# Nanobody edits against a bacterial UBC core domain-containing protein

Target, a bacterial UBC core domain-containing protein: MYQSPRMLRLEEDYRSIQELIKKSKFITFEAFGNPPERYIVTYTCRGIKLDALSKKIIPTNFHQVEIYLPTTYPRVKPNLEWLTFIYHPNIGSNRHVCLGGWAPSETLDRLCVRLGEMIQYKNYDEFDSLNVSAATWALQNKDKLPIDTRQLEENKVDMGNPYEVKFS

Starting nanobody, numbered sequentially along its chain: QGQLVESGGGLVQPGGSLRLSCADAGDITSNTTMAWYRQAPGKERELVARILGDRVTVYADFVKGRFTISRDNAKSTLYLQMNSLKPEDTAMYYCARWDVDDPDKDYWGQGTRVTVSA

Predicted structure:
Amino acid sequence: MYQSPRMLRLEEDYRSIQELIKKSKFITFEAFGNPPERYIVTYTCRGIKLDALSKKIIPTNFHQVEIYLPTTYPRVKPNLEWLTFIYHPNIGSNRHVCLGGWAPSETLDRLCVRLGEMIQYKNYDEFDSLNVSAATWALQNKDKLPIDTRQLEENKVDMGNPYEVKFS
Amino acid sequence: QGQLVESGGGLVQPGGSLRLSCADAGDITSNTTMAWYRQAPGKERELVARILGDRVTVYADFVKGRFTISRDNAKSTLYLQMNSLKPEDTAMYYCARWDVDDPDKDYWGQGTRVTVSA
Repeated sequence: MYQSPRMLRLEEDYRSIQELIKKSKFITFEAFGNPPERYIVTYTCRGIKLDALSKKIIPTNFHQVEIYLPTTYPRVKPNLEWLTFIYHPNIGSNRHVCLGGWAPSETLDRLCVRLGEMIQYKNYDEFDSLNVSAATWALQNKDKLPIDTRQLEENKVDMGNPYEVKFS
Repeated sequence: QGQLVESGGGLVQPGGSLRLSCADAGDITSNTTMAWYRQAPGKERELVARILGDRVTVYADFVKGRFTISRDNAKSTLYLQMNSLKPEDTAMYYCARWDVDDPDKDYWGQGTRVTVSA
């Protein structure tokens, strides 16, 4: 019995995201397949959406994306489908996500952190956009972007020490 | 504002049970995430369980159904019910909270000790 290069990569990706959720208070996931090839990744972090009823841009704190690792992965990028409402230049109303660059060396955990940074507007491209209205709005409203000073991957300072005084 | 106080630790035999409590002086809302972490001597702190609002979002693999995280919003209290305890569960247990929107509401408790030995 042998393991294909794809199976080895899928196992590596699964381990990488398992390690990620130990280091992040904002990210969790559900995985499907053995080894997993489809994931639903959940972010509990700052973001914005266009409210369908009021037509206002409002905060939203719960975000989900489906990630499918197709047969040709990692030679080709993952398939992404945004599952929750979001107002973002690089995420279109048809649920498509523009990743910009992606390389086979980018493991699932790195992709998940990058997607989280997109939610928080730490990583976006207003000039190559899937949602022109969001791109225009972001350029005009930089002070209202849902940027969070906390990192999606925690470090010793961000988690705190029980005997350490936090200053804000 | 925002002080977390753990209690309910102690010495217990293998196979026993403990219920940890974490009292939070602040209001718990749907934007409040709470968690239990543990740190054994000579090891790094590790996540045990995490809950957002009323929804459990993570249990660590080592829990294997033995522990249950819950919260009582009326009492602003987080719980960890620990059953079938093993010697490797011996650690200092800390509760933590953070707000999705506001990092100034991120707090750690001082910890409560759990010792599992014959």

All structures and binding outcomes here were predicted from modeled complexes, and none was measured.

## CDR2, CDR3 and the target's basic residues

The R50W/D99Q mutant was predicted to bind worse than the starting nanobody, which served as the parent sequence. In CDR2, R50 had hydrogen-bonded to the backbone of target S24 and I27 and rested against K25, while the backbone of D99 in CDR3 had bonded to target R150. The mutant could not be placed reliably. Tryptophan may have been a poor substitute for arginine's flexible, donor-rich side chain, but neither edit was tested alone.

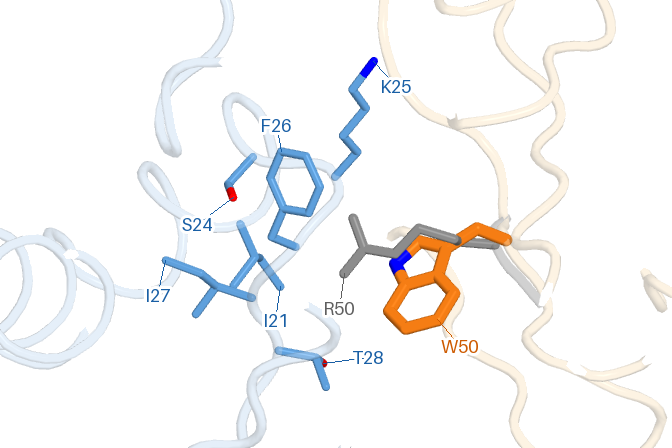
R50W laid onto the parent's pose near target S24, K25 and I27, with the old side chain gray, the new one orange and target residues blue. Dashes in these pictures mark polar contacts in a single prediction; the text goes by what most predictions agree on, which may be fewer bonds.

V100R/D106W, both in CDR3, was computed to be unfavorable. V100 had sat against target C45 and N61, and D106 had formed salt bridges with target K25 and R150. No dependable pose emerged, but adding a positive charge and removing a negative one plausibly clashed with this basic surface.

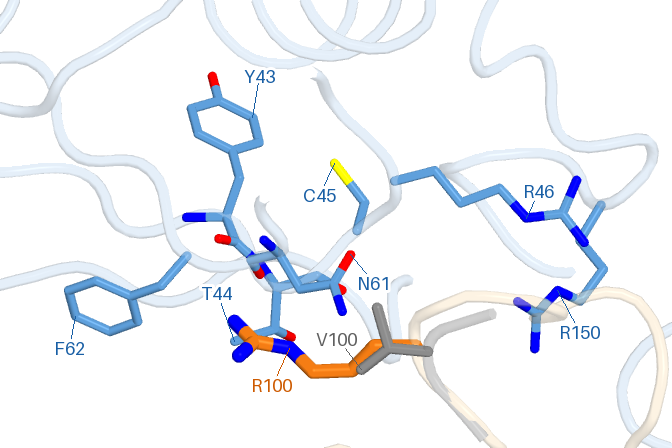
V100R overlaid on the parent's pose, with target C45, R46, N61 and R150.

D101E/D106E was predicted to be deleterious. The parent's D101 had made a backbone hydrogen bond to target R46, while D106 paired with target K25 and R150. The edits preserved charge and only lengthened the side chains, which suggested that reach mattered, although the mutant's placement was too uncertain to show how.

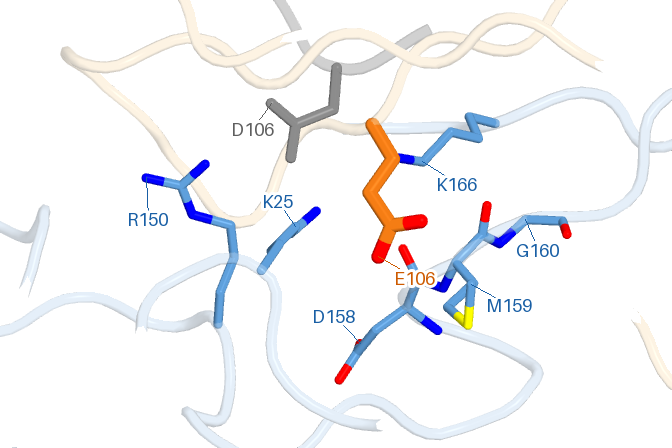
D106E overlaid on the parent's pose, with target K25, R150 and D158.

The T57L/V100L mutant was predicted to bind far better and became the parent sequence. In CDR2, T57 had made a backbone hydrogen bond to target T28, whereas L57 lay against target T44 and F62. L100 kept valine's contacts with target N61 and R150, gave up C45 and added a backbone hydrogen bond to R46. Elsewhere, binder R45 bonded to the backbone of target D158, binder D61 bonded to target Y14, and binder R50 reached target T28. The leucines may have filled the interface more fully, though their contributions could not be separated.

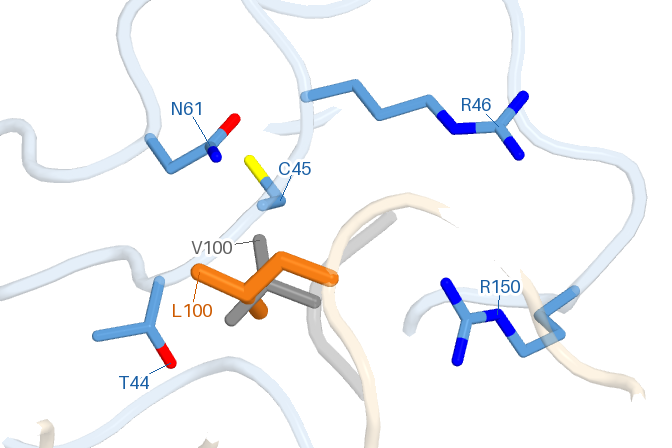
V100L beside target T44, C45, R46, N61 and R150.

W98Y/D101N was computed to be unfavorable against this new parent. Tyrosine leaned on target K25 as tryptophan had, and N101 kept the backbone hydrogen bond to target R46, so the local contacts did not explain the result. Farther away, binder R45 lost its bond to target D158, while binder W108 gained contact with target G160.

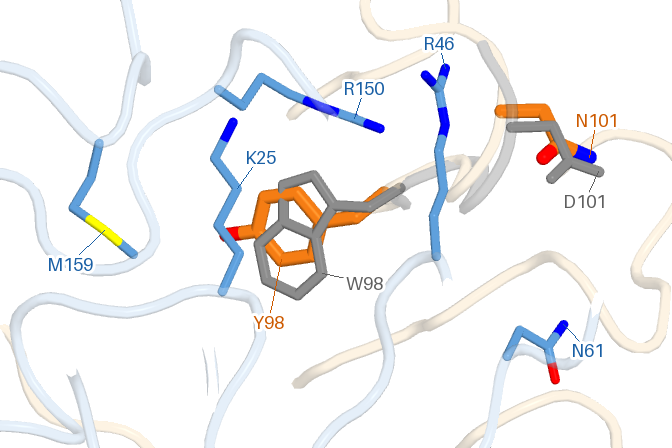
W98Y/D101N with target K25, R46, N61 and M159.

## The strands around target T28 and T44, and the adjoining loops

T32V/T33V/V58Y was predicted to be beneficial and was carried forward. In CDR1, position 32 had no lasting target contact before or after, and position 33 only grazed target T44 either way. In CDR2, Y58 kept valine's contact with target T28 and extended to I21 on a helix. The broader aromatic surface was a plausible cause, though it was not isolated. Binder Q39, W98 and L100 also picked up target E164, M159 and F26, respectively, while binder W108 left M159.

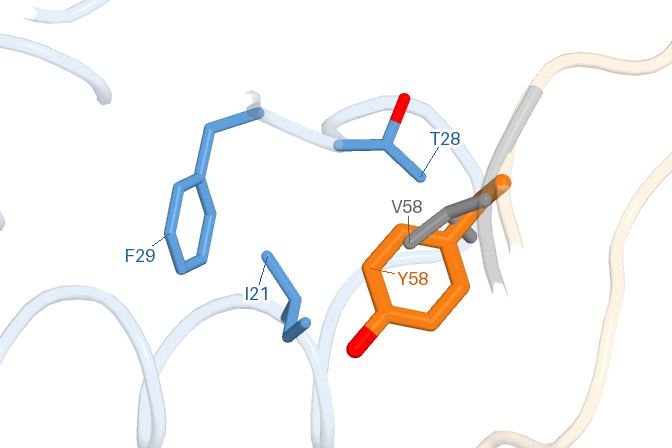
V58Y beside target I21, T28 and F29.

With L100I/D106E, the nanobody was predicted to bind much worse. I100 still touched target T44 and N61 and added C45, but lost leucine's contact with F26 and its backbone hydrogen bond to R150. E106 retained the salt bridge to target K25 but not the one to R150. The whole binder shifted, perhaps because CDR3 had loosened its hold on that arginine.

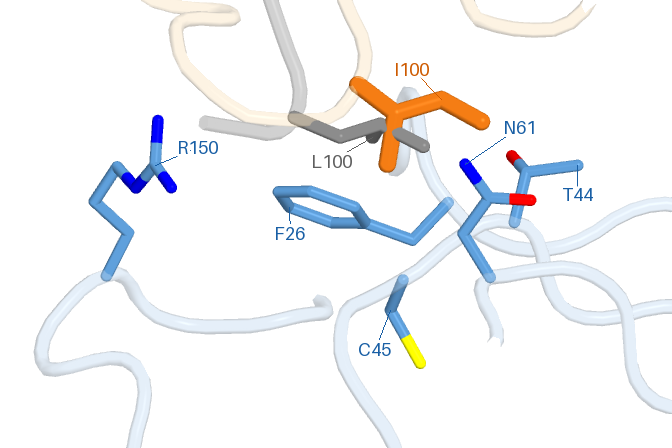
L100I among target F26, T44, C45, N61 and R150.

V33T/D99G was computed to be strongly favorable, and this mutant became the parent sequence. The restored T33 settled against target T44, which valine had only brushed. G99 made the same backbone hydrogen bond to target R150 as aspartate, so that bond needed no side chain. Glycine may have let CDR3 seat differently: L100 gained a backbone-to-backbone bond with target R46, and D106 packed against R150. Binder E46 also met target K22, while binder L52 and L57 drew back from T44. Neither edit could be credited alone.

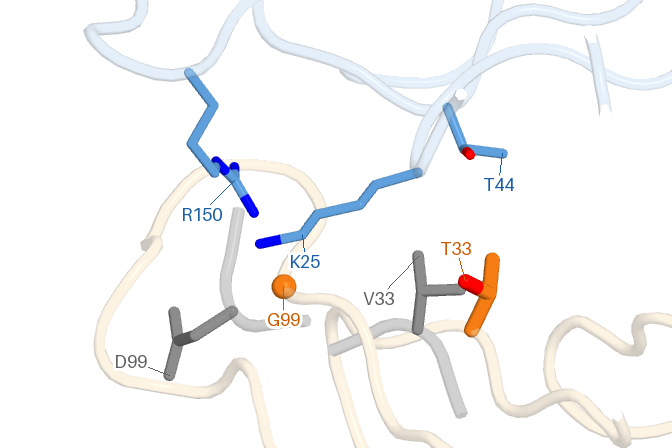
D99G and V33T with target K25, T44 and R150.

T29S/T33V/D106E was predicted to be highly deleterious. Binder T29 had made no persistent contact, but T33 had rested on target T44, and D106 had both packed and formed salt bridges with target K25 and R150. The mutant had no trustworthy pose. Disturbance of those salt bridges would have fitted the earlier mutants containing D106E.

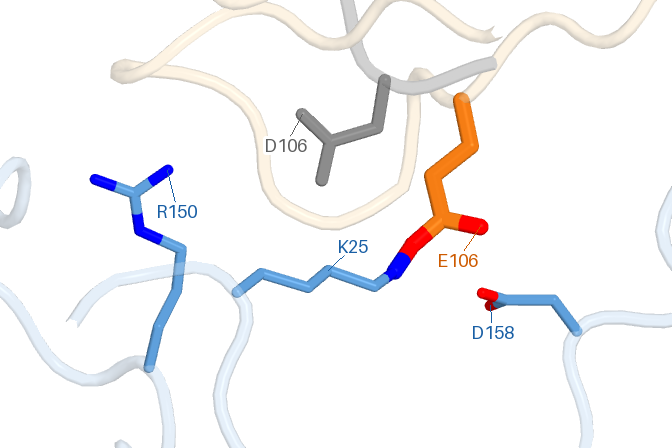
D106E near target K25, R150 and D158.

The L57Q/G99D/L100V mutant was predicted to bind far worse. L57 had lightly skimmed several target residues, including F29 and F62, whereas Q57 settled on target T28. D99 kept the backbone bond to target R150. V100 added contacts with target C45 and R150 but lacked leucine's backbone pairing with R46, and binder T33 and E46 lost their packing. Returning positions 99 and 100 to their starting residues may have undone the fit of CDR3.

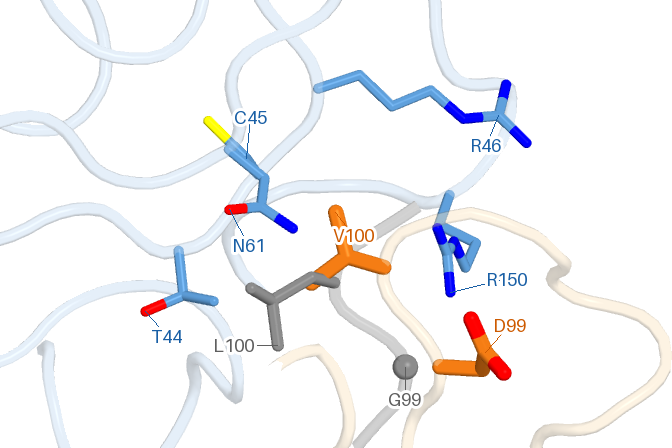
L100V and G99D with target T44, C45, R46 and R150.

## The target loops at K25 and R46

R50F/L100S was computed to be strongly unfavorable. In the parent, R50 had hydrogen-bonded to the backbone of target S24 and K25, and L100 had lain against target T44 and N61. Phenylalanine's side chain cannot donate such bonds, and serine offers little nonpolar surface. Either loss could have mattered, but no reliable complex was available to inspect.

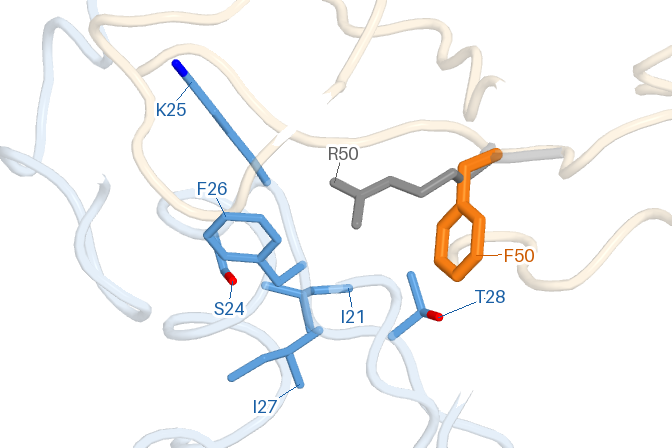
R50F superimposed on the parent's pose, near target S24, K25 and T28.

For L52F/L100Y/D101F, the prediction was much worse binding. F52 extended leucine's contact with target F62 to T44 and N61. However, Y100 kept only target N61, losing T44 and the backbone pairing with R46. F101 made no stable contact where aspartate had engaged target R46 and N61. The aromatic rings were possibly too bulky for this stretch of CDR3 to lie close to the target.

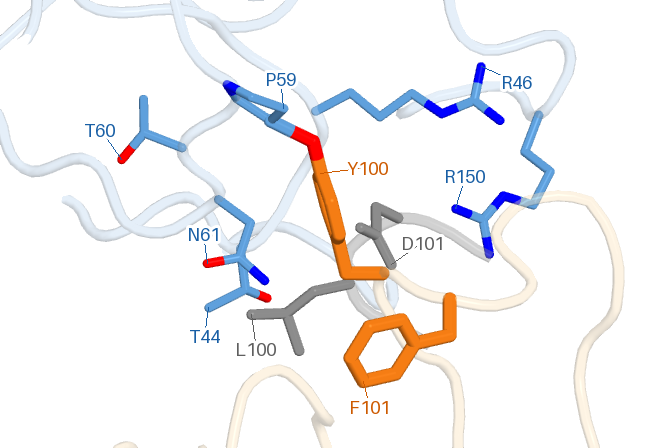
L100Y/D101F with target T44, R46, N61 and R150.

N31H/R50E was predicted to be severely deleterious. N31 in CDR1 had only brushed target N61, whereas R50 had bonded to the target backbone and lain along K25 and T28. The mutant's position could not be established. Glutamate seemed the likelier cause, since a carboxylate cannot donate hydrogen bonds to backbone carbonyls.

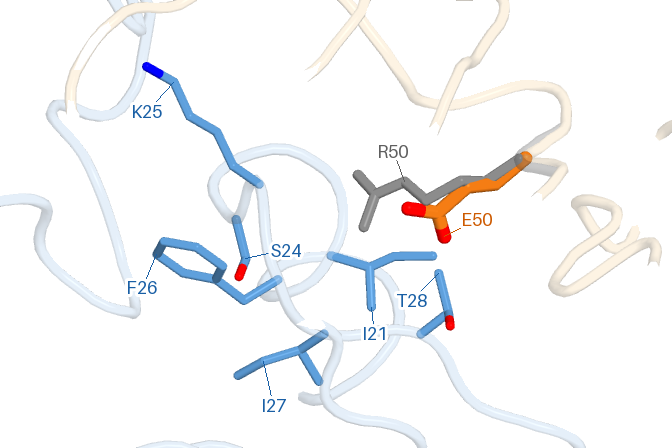
R50E superimposed on the parent's pose, near target S24, K25 and T28.

The L100V/D101E mutant was predicted to bind worse. V100 again traded the backbone pairing with target R46 for contact with C45 and a backbone bond to R150. E101 still touched target R46 but lost aspartate's backbone hydrogen bond to it, along with the contact to N61. Even these conservative edits apparently pulled the CDR3 main chain out of alignment.

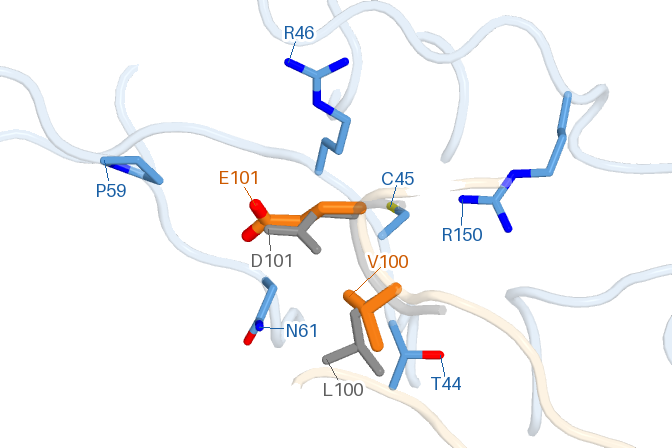
L100V/D101E beside target C45, R46, N61 and R150.

R50H/D102T was computed to be very unfavorable. H50 kept a hydrogen bond to the backbone of target K25 but lost the one to S24, as well as arginine's packing against K25 and T28. Position 102 remained at the fringe of target R150. The binder shifted, separating its T33 from target T44 and its Y58 from target F29. Histidine was probably too short to stand in for arginine.

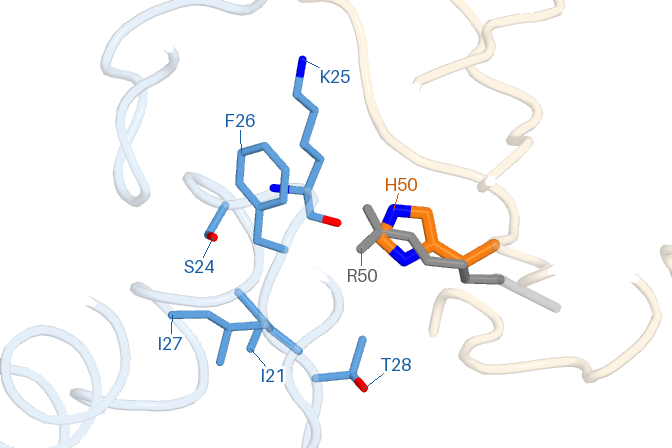
R50H beside target S24, K25, F26 and T28.

## CDR2 across target I21, T28 and F62

L52F/Y58F was predicted to bind far worse than the parent sequence. F52 added target T44 to its contact with F62, while F58 held target I21 and T28 but lost F29. Binder T33 switched from packing to hydrogen bonding with target T44, and L100 lost its backbone pairing with target R46. Crowding by F52 or removal of the tyrosine hydroxyl could have been responsible.

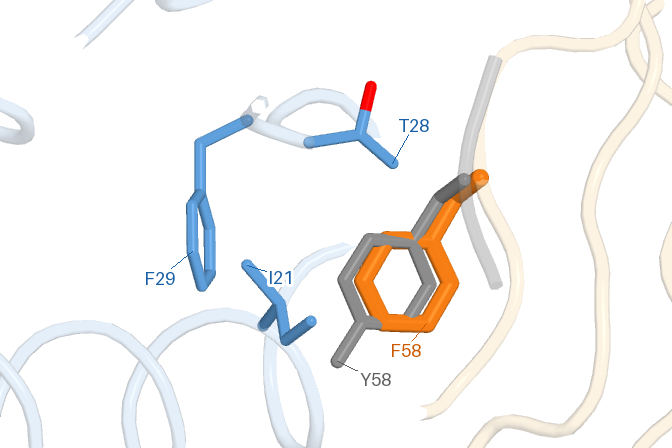
Y58F with target I21, T28 and F29.

The R50L/G99Q edits were predicted to be strongly deleterious. Leucine removed the group that had bonded to the backbone of target S24 and K25. Glutamine added a side chain where glycine's backbone had bonded to target R150, possibly restricting the loop. With no credible pose for the mutant, both explanations remained inferences.

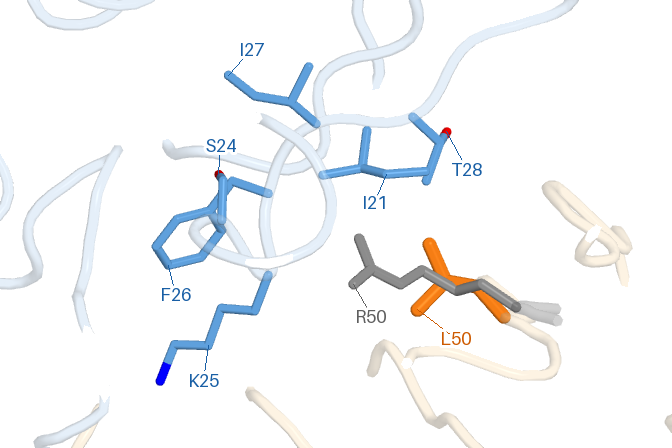
R50L near target S24, K25, I27 and T28.

N31T/L57T was computed to be highly unfavorable. N31 had made only glancing contact with target N61, as had L57 with target T28, F29, T42, T44 and F62. Such light contacts did not explain so large a change, and the mutant could not be positioned with confidence. A preference for leucine over polar residues at 57 was nevertheless consistent with the other mutants there.

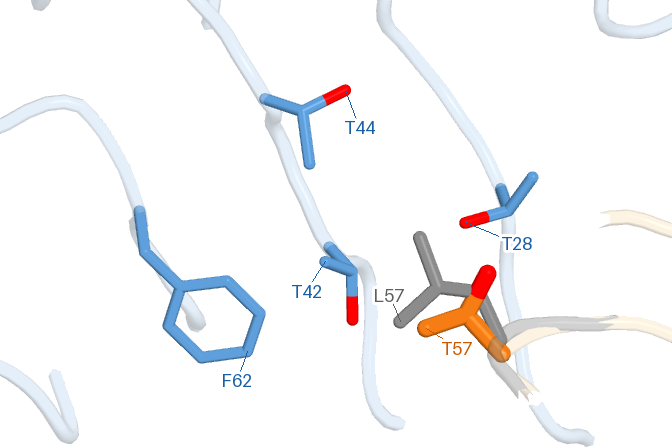
L57T laid onto the parent's pose, with target T28, T42, T44 and F62.

## The interface as a whole

The best design was the parent sequence produced by V33T/D99G. It carried T32V/T57L/V58Y/D99G/V100L relative to the starting nanobody and was predicted to bind far better.

Its sequence: QGQLVESGGGLVQPGGSLRLSCADAGDITSNVTMAWYRQAPGKERELVARILGDRVLYYADFVKGRFTISRDNAKSTLYLQMNSLKPEDTAMYYCARWGLDDPDKDYWGQGTRVTVSA

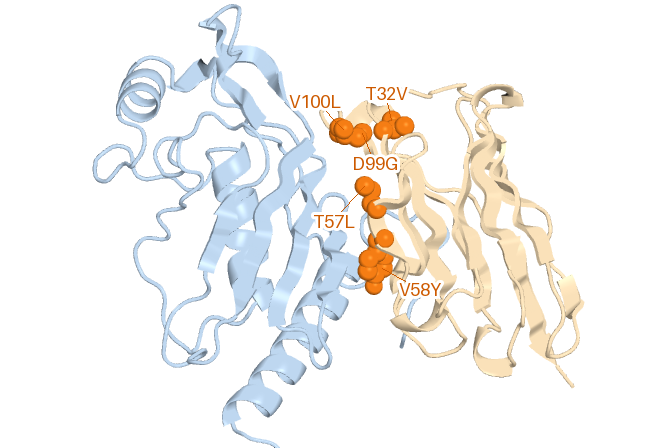
The whole final complex, with the target pale blue, the binder pale orange and side chains that differ from the start as orange spheres.

Framework residues broadened the modeled interface: binder R45, Y94, W108 and Q110 met the target's V157–E164 loop, while binder E46 and L47 touched target K22 and I21. None of these was edited. Because every mutant combined edits, the preferences at the other positions were inferred from patterns across mutants.

In CDR3, the predictions favored a main chain lying close to target R46 and R150, with glycine at 99, leucine at 100 against target T44 and N61, and aspartate at 101. They also favored tryptophan at 98 against target K25 and M159, and a short acidic side chain at 106 to bridge target K25 and R150. In CDR2, they favored arginine at 50 as a long hydrogen-bond donor to the target backbone at S24 and K25, tyrosine at 58 across target I21, T28 and F29, and leucines at 52 and 57 near target F62. In CDR1, threonine at 33 suited the contact with target T44.

The predictions disfavored mutants that replaced R50, lengthened D101 or D106 to glutamate, put a polar residue at 57, or brought aromatic bulk to 52, 100 or 101. Even swapping L100 for valine or isoleucine accompanied worse predicted binding, so side-chain length and shape appeared to matter alongside charge and hydrophobicity.